# Mutating a nanobody against a CdiI immunity protein

A cysteine sits in one of the target's helices, next to a glutamate, and the starting nanobody meets the pair with its framework. The binding loops, CDR1 to CDR3, reach across neighboring helices. The target is a CdiI immunity protein domain-containing protein from Budviciaceae, and the sequence may cover just one domain.

Target: MKTENINYLLSAYFHQDWRCEAQNDDEIIMHFKKAETQQTINELKEELNSLLASNQELTREFIIENDGYYNPEYGGLTIREWLARLLQLLN

Starting nanobody: QVQLVESGGGLVQAGGSLRLSCAASGSVGSILHMGWYRQAPGKQREVVATSFSSGGTRYADSVKGRFTISRDNDKNTVDLQMNNLKPEDTADYYCRAVDRPAENTARHYWGQGTQVTVSS

Predicted starting complex, target first:
């Protein structure tokens, strides 16, 4: 299962200093959509769909392993719920 | 590895102009985005302008119409033309680059910064 673009989204956009660029995940996704090619956006959506359709346990460790510094639990979302929200925002 | 060197900061009167320049060196072939950030004393660092590899740009609302980011992909430089400067533009200005070599995890690089002081 490919997760390279999920890794890219988290490491490049939800990076250690993301608060310099955005106030929330909605703005971060807006920046991603503006900066990246449609091919990259489509590939990311396919990766998210495949991951969310799987039985893989998705915890905070998944975000950390992909060098993400955003914590969706402060917004009351599980990791799986948050990734589903990201997929929604990418549409 | 990527190294970033900024230049062009200094002291200028309100209403004046400065041009900042940032040159990237090292493993520059995988750089995707370059941009300018600033930090005033006692405040958070904030984005000023970003130049995306796709050709797009983004500006902070406070600088729209006054600042222009430009990028030369052949030279791996990014410049910030700052016009109609105001005292509130006084800050340390930092160049930032994001790369993604060979589909590895993205890496972030910061320059050492250049000081801009706008006197009234």
């Amino acid at each position: 299962m490919k997760t390279e673009n999920i890794n890219y989204l988290l490491s490049a956009y939800f990076h250690q200093d993301w608060r310099c660029e955005a106030q929330n995940d909605d703005e971060i996704i807006m920046h991603f959509k503006k900066a990246e090619t449609q091919q990259t956006i489509n590939e990311l959506k396919e990766e998210l769909n495949s991951l969310l359709a799987s039985n893989q346990e998705l915890t905070r460790e998944f975000i950390i392993e992909n060098d993400g510094y955003y914590n969706p639990e402060y917004g009351g979302l599980t990791i799986r719920e948050w990734l589903a929200r990201l997929l929604q925002l990418l549409n | 590895q990527v190294q970033l060197v900024e230049s062009g900061g200094g002291l200028v009167q309100a209403g004046g102009s400065l041009r900042l320049s940032c040159a990237a060196s090292g493993s520059v072939g995988s750089i995707l985005h370059m941009g300018w950030y600033r930090q005033a004393p006692g405040k958070q660092r904030e984005v000023v302008a970003t130049s995306f590899s796709s050709g797009g740009t983004r500006y902070a609302d406070s600088v729209k119409g006054r600042f222009t980011i430009s990028r030369d992909n052949d030279k791996n430089t990014v410049d910030l033309q700052m016009n109609n400067l105001k005292p509130e533009d006084t800050a340390d200005y930092y160049c930032r680059a994001v790369d993604r070599p060979a589909e590895n995890t993205a890496r972030h690089y910061w320059g050492q910064g250049t000081q801009v002081t706008v006197s009234s």

All structures and binding outcomes here come from computation, and none has been measured. Residues are numbered sequentially along each chain, without an antibody numbering scheme. Every mutation is in the nanobody, and each variant is built on and compared with the current lead, initially the starting design.

## Phe52Trp

Should Phe52Trp bind the target worse than the current lead? Yes, it is predicted to bind far worse. In CDR2, Phe52 rests against the target's Lys34 and Ala35. With tryptophan, the complex can no longer be modelled reliably, perhaps because the larger ring does not fit.

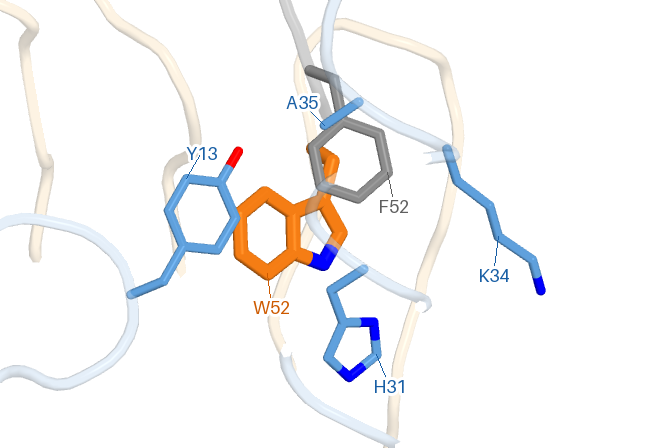
Phe52Trp near the target's Tyr13, His31, Lys34 and Ala35, with the old side chain gray, the new one orange and target residues blue. These views use one predicted model apiece and draw its polar contacts as dashes; the description keeps to bonds found in a majority of the models.

## Thr57Tyr, Val98Leu and His108Gln

Are Thr57Tyr, Val98Leu and His108Gln together likely to harm binding? Yes, the predicted harm is large. In CDR3, Leu98 sits more fully against the target's Ala12 than valine does. But Gln108 gives up the histidine's hydrogen bond to the target's Ser11 backbone and its contacts with Ala12 and His15. In CDR2, Tyr57 loses a backbone hydrogen bond to the target's Lys34. Either loss could matter.

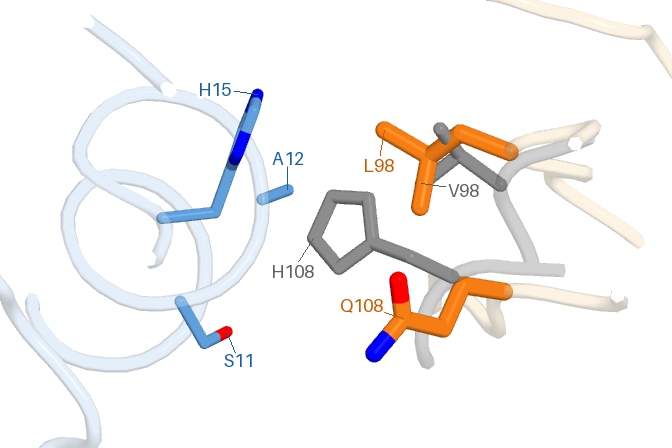
His108Gln and Val98Leu beside the target's Ser11, Ala12 and His15.

## Phe52Leu

True or false: would Phe52Leu outperform the current lead? False, it is expected to fall far short. Leucine remains hydrophobic but lacks the flat ring that lies against the target's Lys34 and Ala35, and no dependable binding arrangement emerges. Shape seems to matter here as well as greasiness.

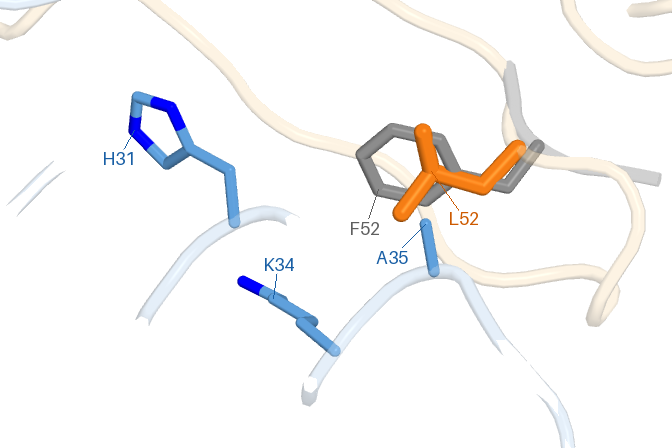
Phe52Leu laid onto the lead's pose, near the target's His31, Lys34 and Ala35.

## Glu103Ile

Is the Glu103Ile variant a weaker or stronger partner? Weaker, the prediction suggests. Neither side chain at this CDR3 position touches the target consistently, so the contacts do not explain the drop.

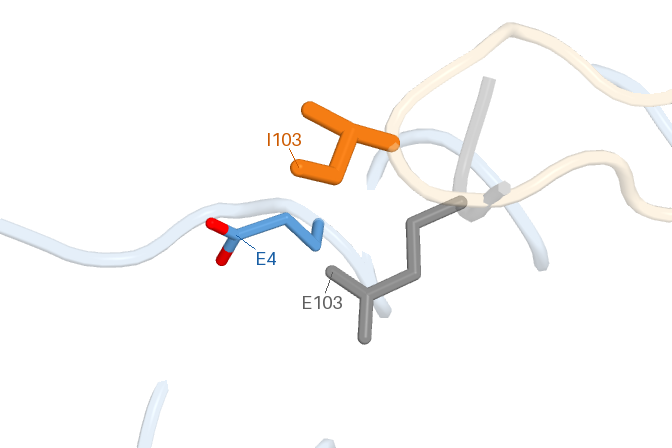
Glu103Ile with the target's Glu4.

## Arg58Phe, Val98Leu and Ala106Thr

Should the variant with Arg58Phe, Val98Leu and Ala106Thr bind worse than the current lead? No, it is predicted to bind better, and it becomes the current lead with all three mutations.

In CDR2, Phe58 trades arginine's hydrogen bond to the target's His31 for close contact with both His31 and Lys34. In CDR3, Leu98 spans the target's Tyr8 and Ala12, where valine only grazes Ala12. Thr106 gives up alanine's contact with Tyr8 but stays against Ser11 and Ala12, hydrogen bonding to Ser11.

The nanobody's Arg100 also gains a salt bridge to the target's Glu4 and a hydrogen bond to Asn7, while its His33, Arg96 and Thr105 lose hydrogen bonds. Closer nonpolar contact and a better-seated CDR3 may explain the gain, but no single mutation can take the credit.

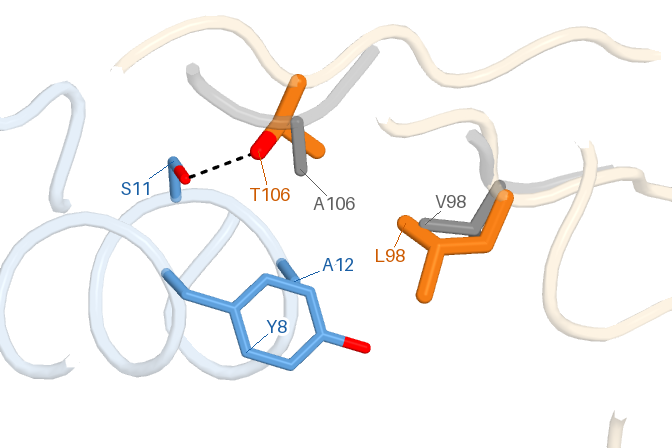
Ala106Thr and Val98Leu beside the target's Tyr8, Ser11 and Ala12.

## Asn104Leu, Thr105Leu and Thr106Leu

Are Asn104Leu, Thr105Leu and Thr106Leu likely to hurt binding? Yes, severely in the prediction. Position 104 loses its backbone hydrogen bond to the target's Glu4 and its contact with Asn7, and position 105 loses a light touch on Asn7. Leu106 reaches the target's Tyr8 but drops the hydrogen bond to Ser11. A run of leucines seems poorly matched to this largely polar stretch of helix.

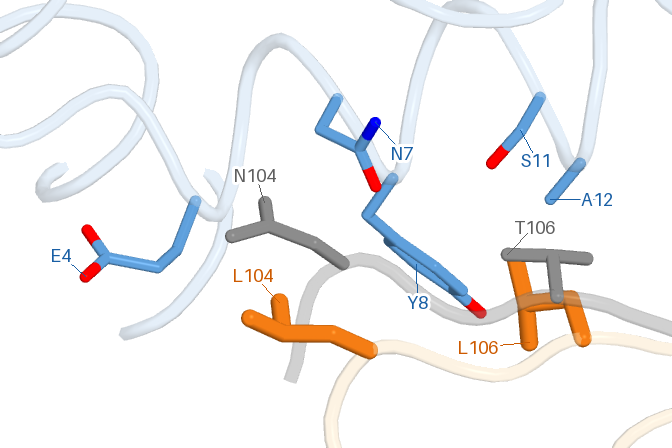
Thr106Leu and Asn104Leu along the target's Glu4, Asn7, Tyr8, Ser11 and Ala12.

## His33Phe

True or false: would His33Phe bind better than the current lead? False, it is computed to do far worse. In CDR1, His33 hydrogen bonds to the target's Tyr13 and Glu36 and leans on Ala35. Phenylalanine offers a ring without the nitrogens those bonds need, which may be why the variant finds no convincing placement.

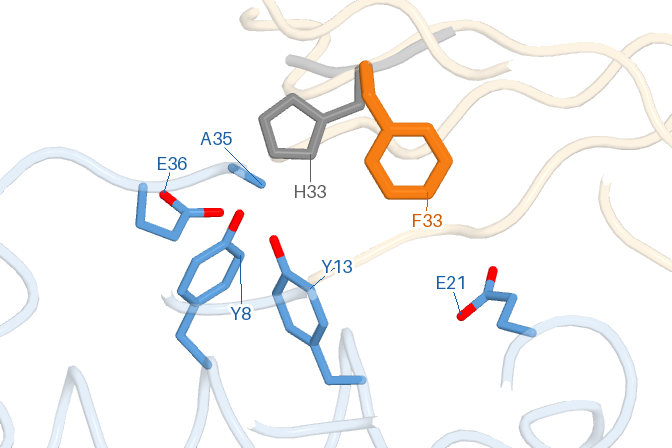
His33Phe laid onto the lead's pose, among the target's Tyr8, Tyr13, Glu21, Ala35 and Glu36.

## Arg96Asn, Arg100Tyr and Asn104Gln

Do Arg96Asn, Arg100Tyr and Asn104Gln make a weaker or stronger partner? Much weaker, according to the model. In the lead, Arg96 and Arg100 form salt bridges with the target's Glu21 and Glu4, and Asn104 lies against Asn7. The variant's binding geometry is uncertain. Removing positive charges that face glutamates is a plausible cause, though the mutations cannot be separated.

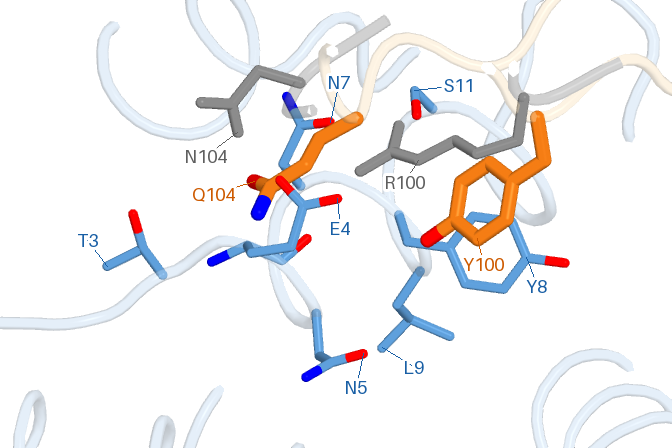
Arg100Tyr and Asn104Gln laid onto the lead's pose, near the target's Glu4, Asn7, Tyr8 and Ser11.

## Arg100Val

Should Arg100Val bind worse than the current lead? Yes, far worse by prediction. Arg100 engages the target's Glu4 through both charge and backbone, hydrogen bonds to Asn7 and lies along Tyr8. Short, neutral valine only brushes Tyr8, suggesting that this position needs reach and polar chemistry.

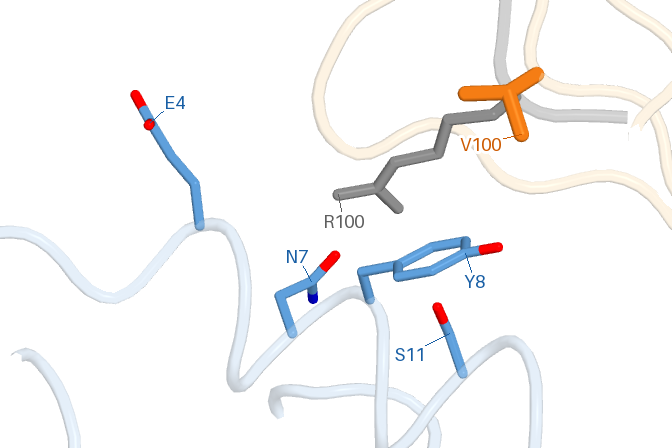
Arg100Val facing the target's Glu4, Asn7, Tyr8 and Ser11.

## Phe52Met

Is Phe52Met likely to be harmful? Yes, binding is expected to weaken. Methionine keeps contact with the target's Ala35 but loses Lys34, as does the nanobody's Phe58. With tryptophan and leucine also faring poorly, this spot appears to favor phenylalanine's particular size and flatness.

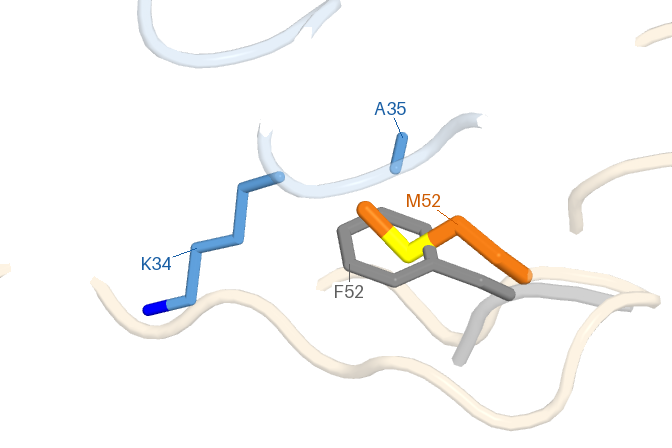
Phe52Met beside the target's Lys34 and Ala35.

## Thr57Ala

True or false: would Thr57Ala beat the current lead? False, it is predicted to trail far behind, and its position on the target is unresolved. In this lead Thr57 only skims the target's Lys34, so direct contacts do not account for so large an effect. It may help hold CDR2 in shape.

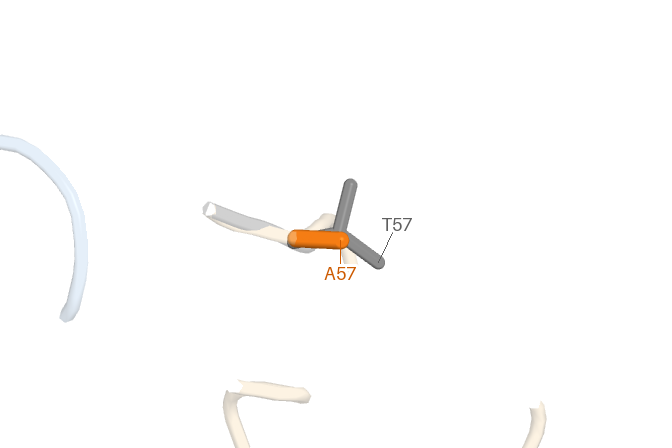
Thr57Ala laid onto the lead's pose, with no target residue close enough to draw.

## His33Lys, Glu103Arg and Thr106Ala

Is the variant with His33Lys, Glu103Arg and Thr106Ala a weaker or stronger partner? Far weaker, the model indicates. On charge alone it looks attractive, since His33 borders the target's Glu36 and Glu103 now sits near the like-charged Glu4. But it also removes the ring that bonds to the target's Tyr13 and the threonine at Ser11. No reliable complex is obtained, and the cause cannot be pinned on one mutation.

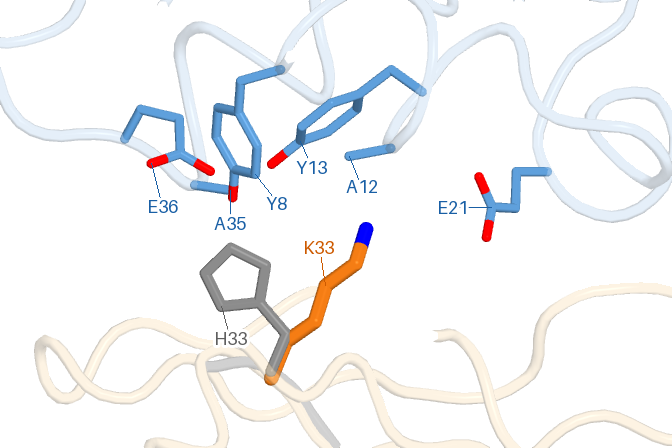
His33Lys laid onto the lead's pose, near the target's Tyr8, Tyr13, Glu21 and Glu36.

## Arg100Lys

Should Arg100Lys bind worse than the current lead? Yes, the computed loss is large. Lysine keeps the hydrogen bond to the target's Asn7 but loses Glu4 and Tyr8. Positive charge alone is apparently not enough: arginine's broad, flat guanidinium group can bond in several directions, as neither lysine nor valine does here.

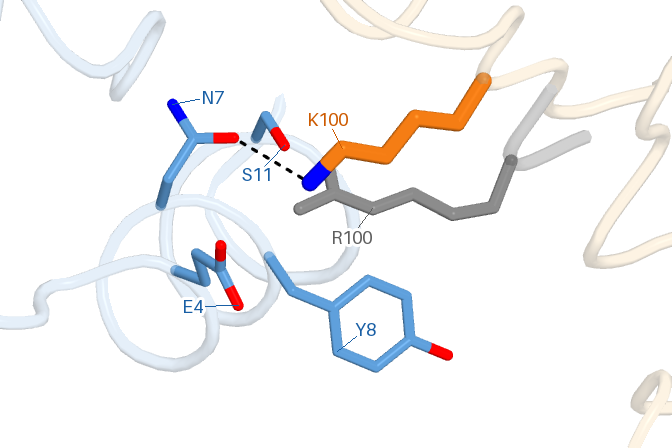
Arg100Lys facing the target's Glu4, Asn7, Tyr8 and Ser11.

## Leu98His

Is Leu98His likely to damage binding? Yes, the prediction shows a steep drop. Histidine keeps contact with the target's Ala12 and replaces leucine's nonpolar contact with Tyr8 by a hydrogen bond. That bond may not repay the cost of burying a polar ring on a patch suited to a hydrocarbon side chain.

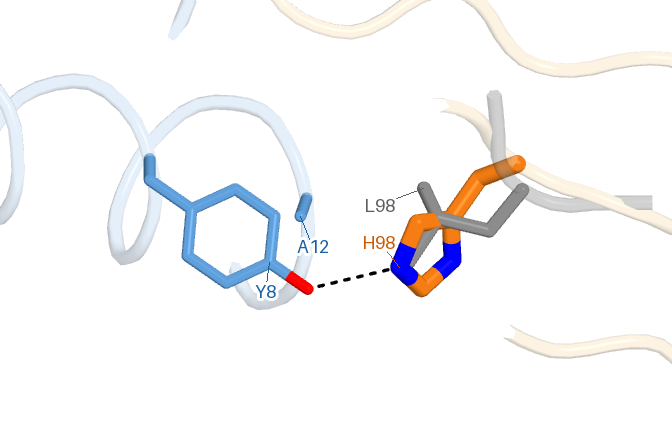
Leu98His against the target's Tyr8 and Ala12.

## Thr57Trp, Glu103Asn and His108Thr

True or false: would Thr57Trp, Glu103Asn and His108Thr together outperform the current lead? False, they are expected to underperform badly. The variant removes a negative charge near the target's Glu4, adds bulk where Thr57 skims Lys34, and replaces the histidine that contacts Ser11, Ala12 and His15. Its structure on the target is too uncertain to read. As in the earlier variant, positions 57 and 108 change together, so their effects remain entangled.

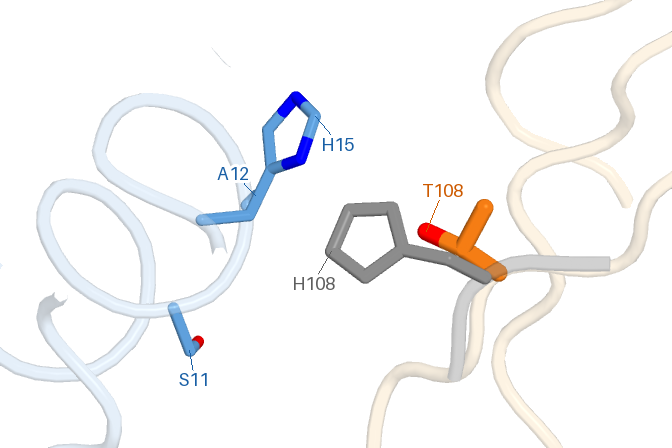
His108Thr laid onto the lead's pose, beside the target's Ser11, Ala12 and His15.

## Thr106Leu

Does Thr106Leu alone make a weaker or stronger partner? A much weaker one, it appears from the model. Leucine adds contact with the target's Tyr8 but loses the hydrogen bond to Ser11. Farther off, the nanobody's His33 loses its bond to the target's Glu36, and Phe52 and Phe58 lose Lys34, despite some new contacts elsewhere. Alanine and threonine both fit here, so leucine's bulk may be shifting the whole nanobody.

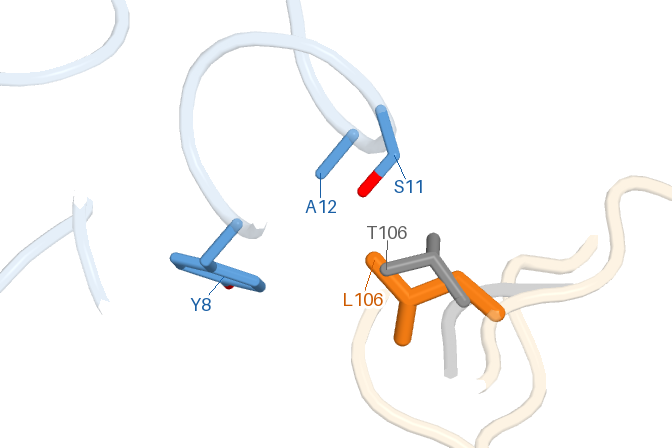
Thr106Leu against the target's Tyr8, Ser11 and Ala12.

## Arg96Lys

Should Arg96Lys bind worse than the current lead? No, it is predicted to bind better, and it is carried forward in the current lead. At the base of CDR3, lysine keeps arginine's salt bridge to the target's Glu21, and no other contact changes. The contacts therefore do not explain the gain, though a slimmer side chain may fit more easily.

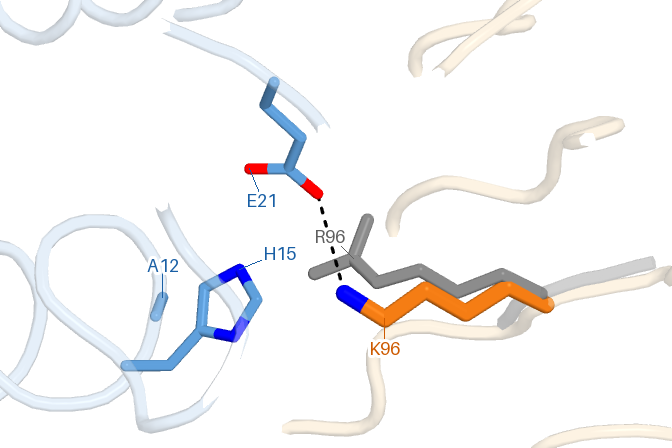
Arg96Lys near the target's Ala12, His15 and Glu21.

## His33Ser, Arg100His and Asn104His

Are His33Ser, Arg100His and Asn104His likely to impair binding? Yes, the predicted cost is large. All three replacements are polar, but serine probably cannot span the target's Tyr13 and Glu36, and histidine lacks arginine's reach and steady charge toward Glu4. The asparagine against the target's Asn7 goes too. Without a trustworthy model of the complex, their shares are unknown.

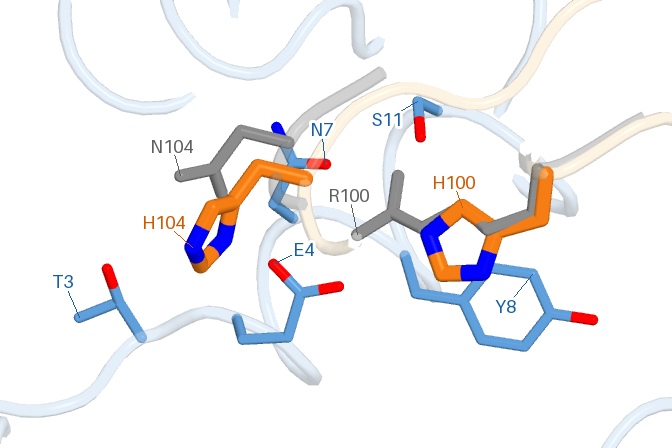
Arg100His and Asn104His laid onto the lead's pose, near the target's Glu4, Asn7, Tyr8 and Ser11.

## The final design

The best design overall carries Arg58Phe, Arg96Lys, Val98Leu and Ala106Thr. It is predicted to bind far better than the starting nanobody, with a confidently modelled interface.

Final nanobody: QVQLVESGGGLVQAGGSLRLSCAASGSVGSILHMGWYRQAPGKQREVVATSFSSGGTFYADSVKGRFTISRDNDKNTVDLQMNNLKPEDTADYYCKALDRPAENTTRHYWGQGTQVTVSS

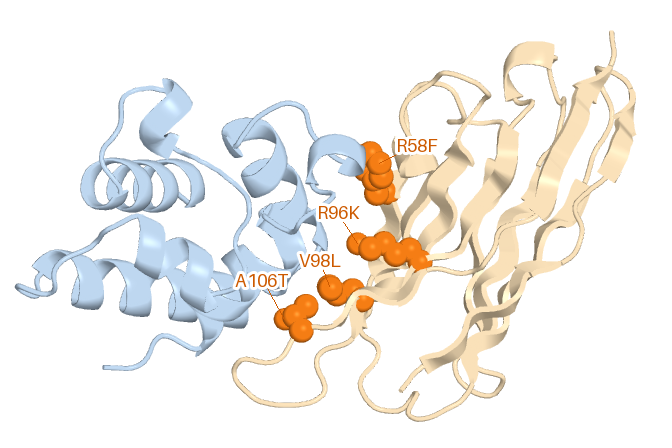
The final complex, with the target pale blue, the nanobody pale orange and the side chains that differ from the start as orange spheres.

## What this target wants from a binder

Along the target's first helix, the predictions favor arginine at nanobody position 100 to engage Glu4, Asn7 and Tyr8, nonpolar leucine at 98 over Tyr8 and Ala12, and a small residue such as threonine at 106 beside Ser11. The nanobody's Asn104 and His108 add hydrogen bonds to the target's backbone, though neither is tested alone.

At the target's Glu21, they favor a positive partner at position 96, with lysine ahead of arginine. The nanobody's framework residues Tyr37, Arg45 and Val47 meet the target's Cys20 and Glu21 but are never varied.

On the other side, they favor histidine at 33 to bridge the target's Tyr13 and Glu36, and phenylalanine at 52 against Lys34 and Ala35. Phenylalanine at 58 sits well against the target's His31, although its benefit is seen only in combination. Threonine at 57 is worth keeping despite its scant contact.

The predictions disfavor extra bulk at 52 or 106, a polar ring at 98, and the loss of hydrogen bonding at 33. They also warn against treating similar residues as interchangeable: arginine to lysine improves predicted binding opposite the target's Glu21 and sharply reduces it opposite Glu4.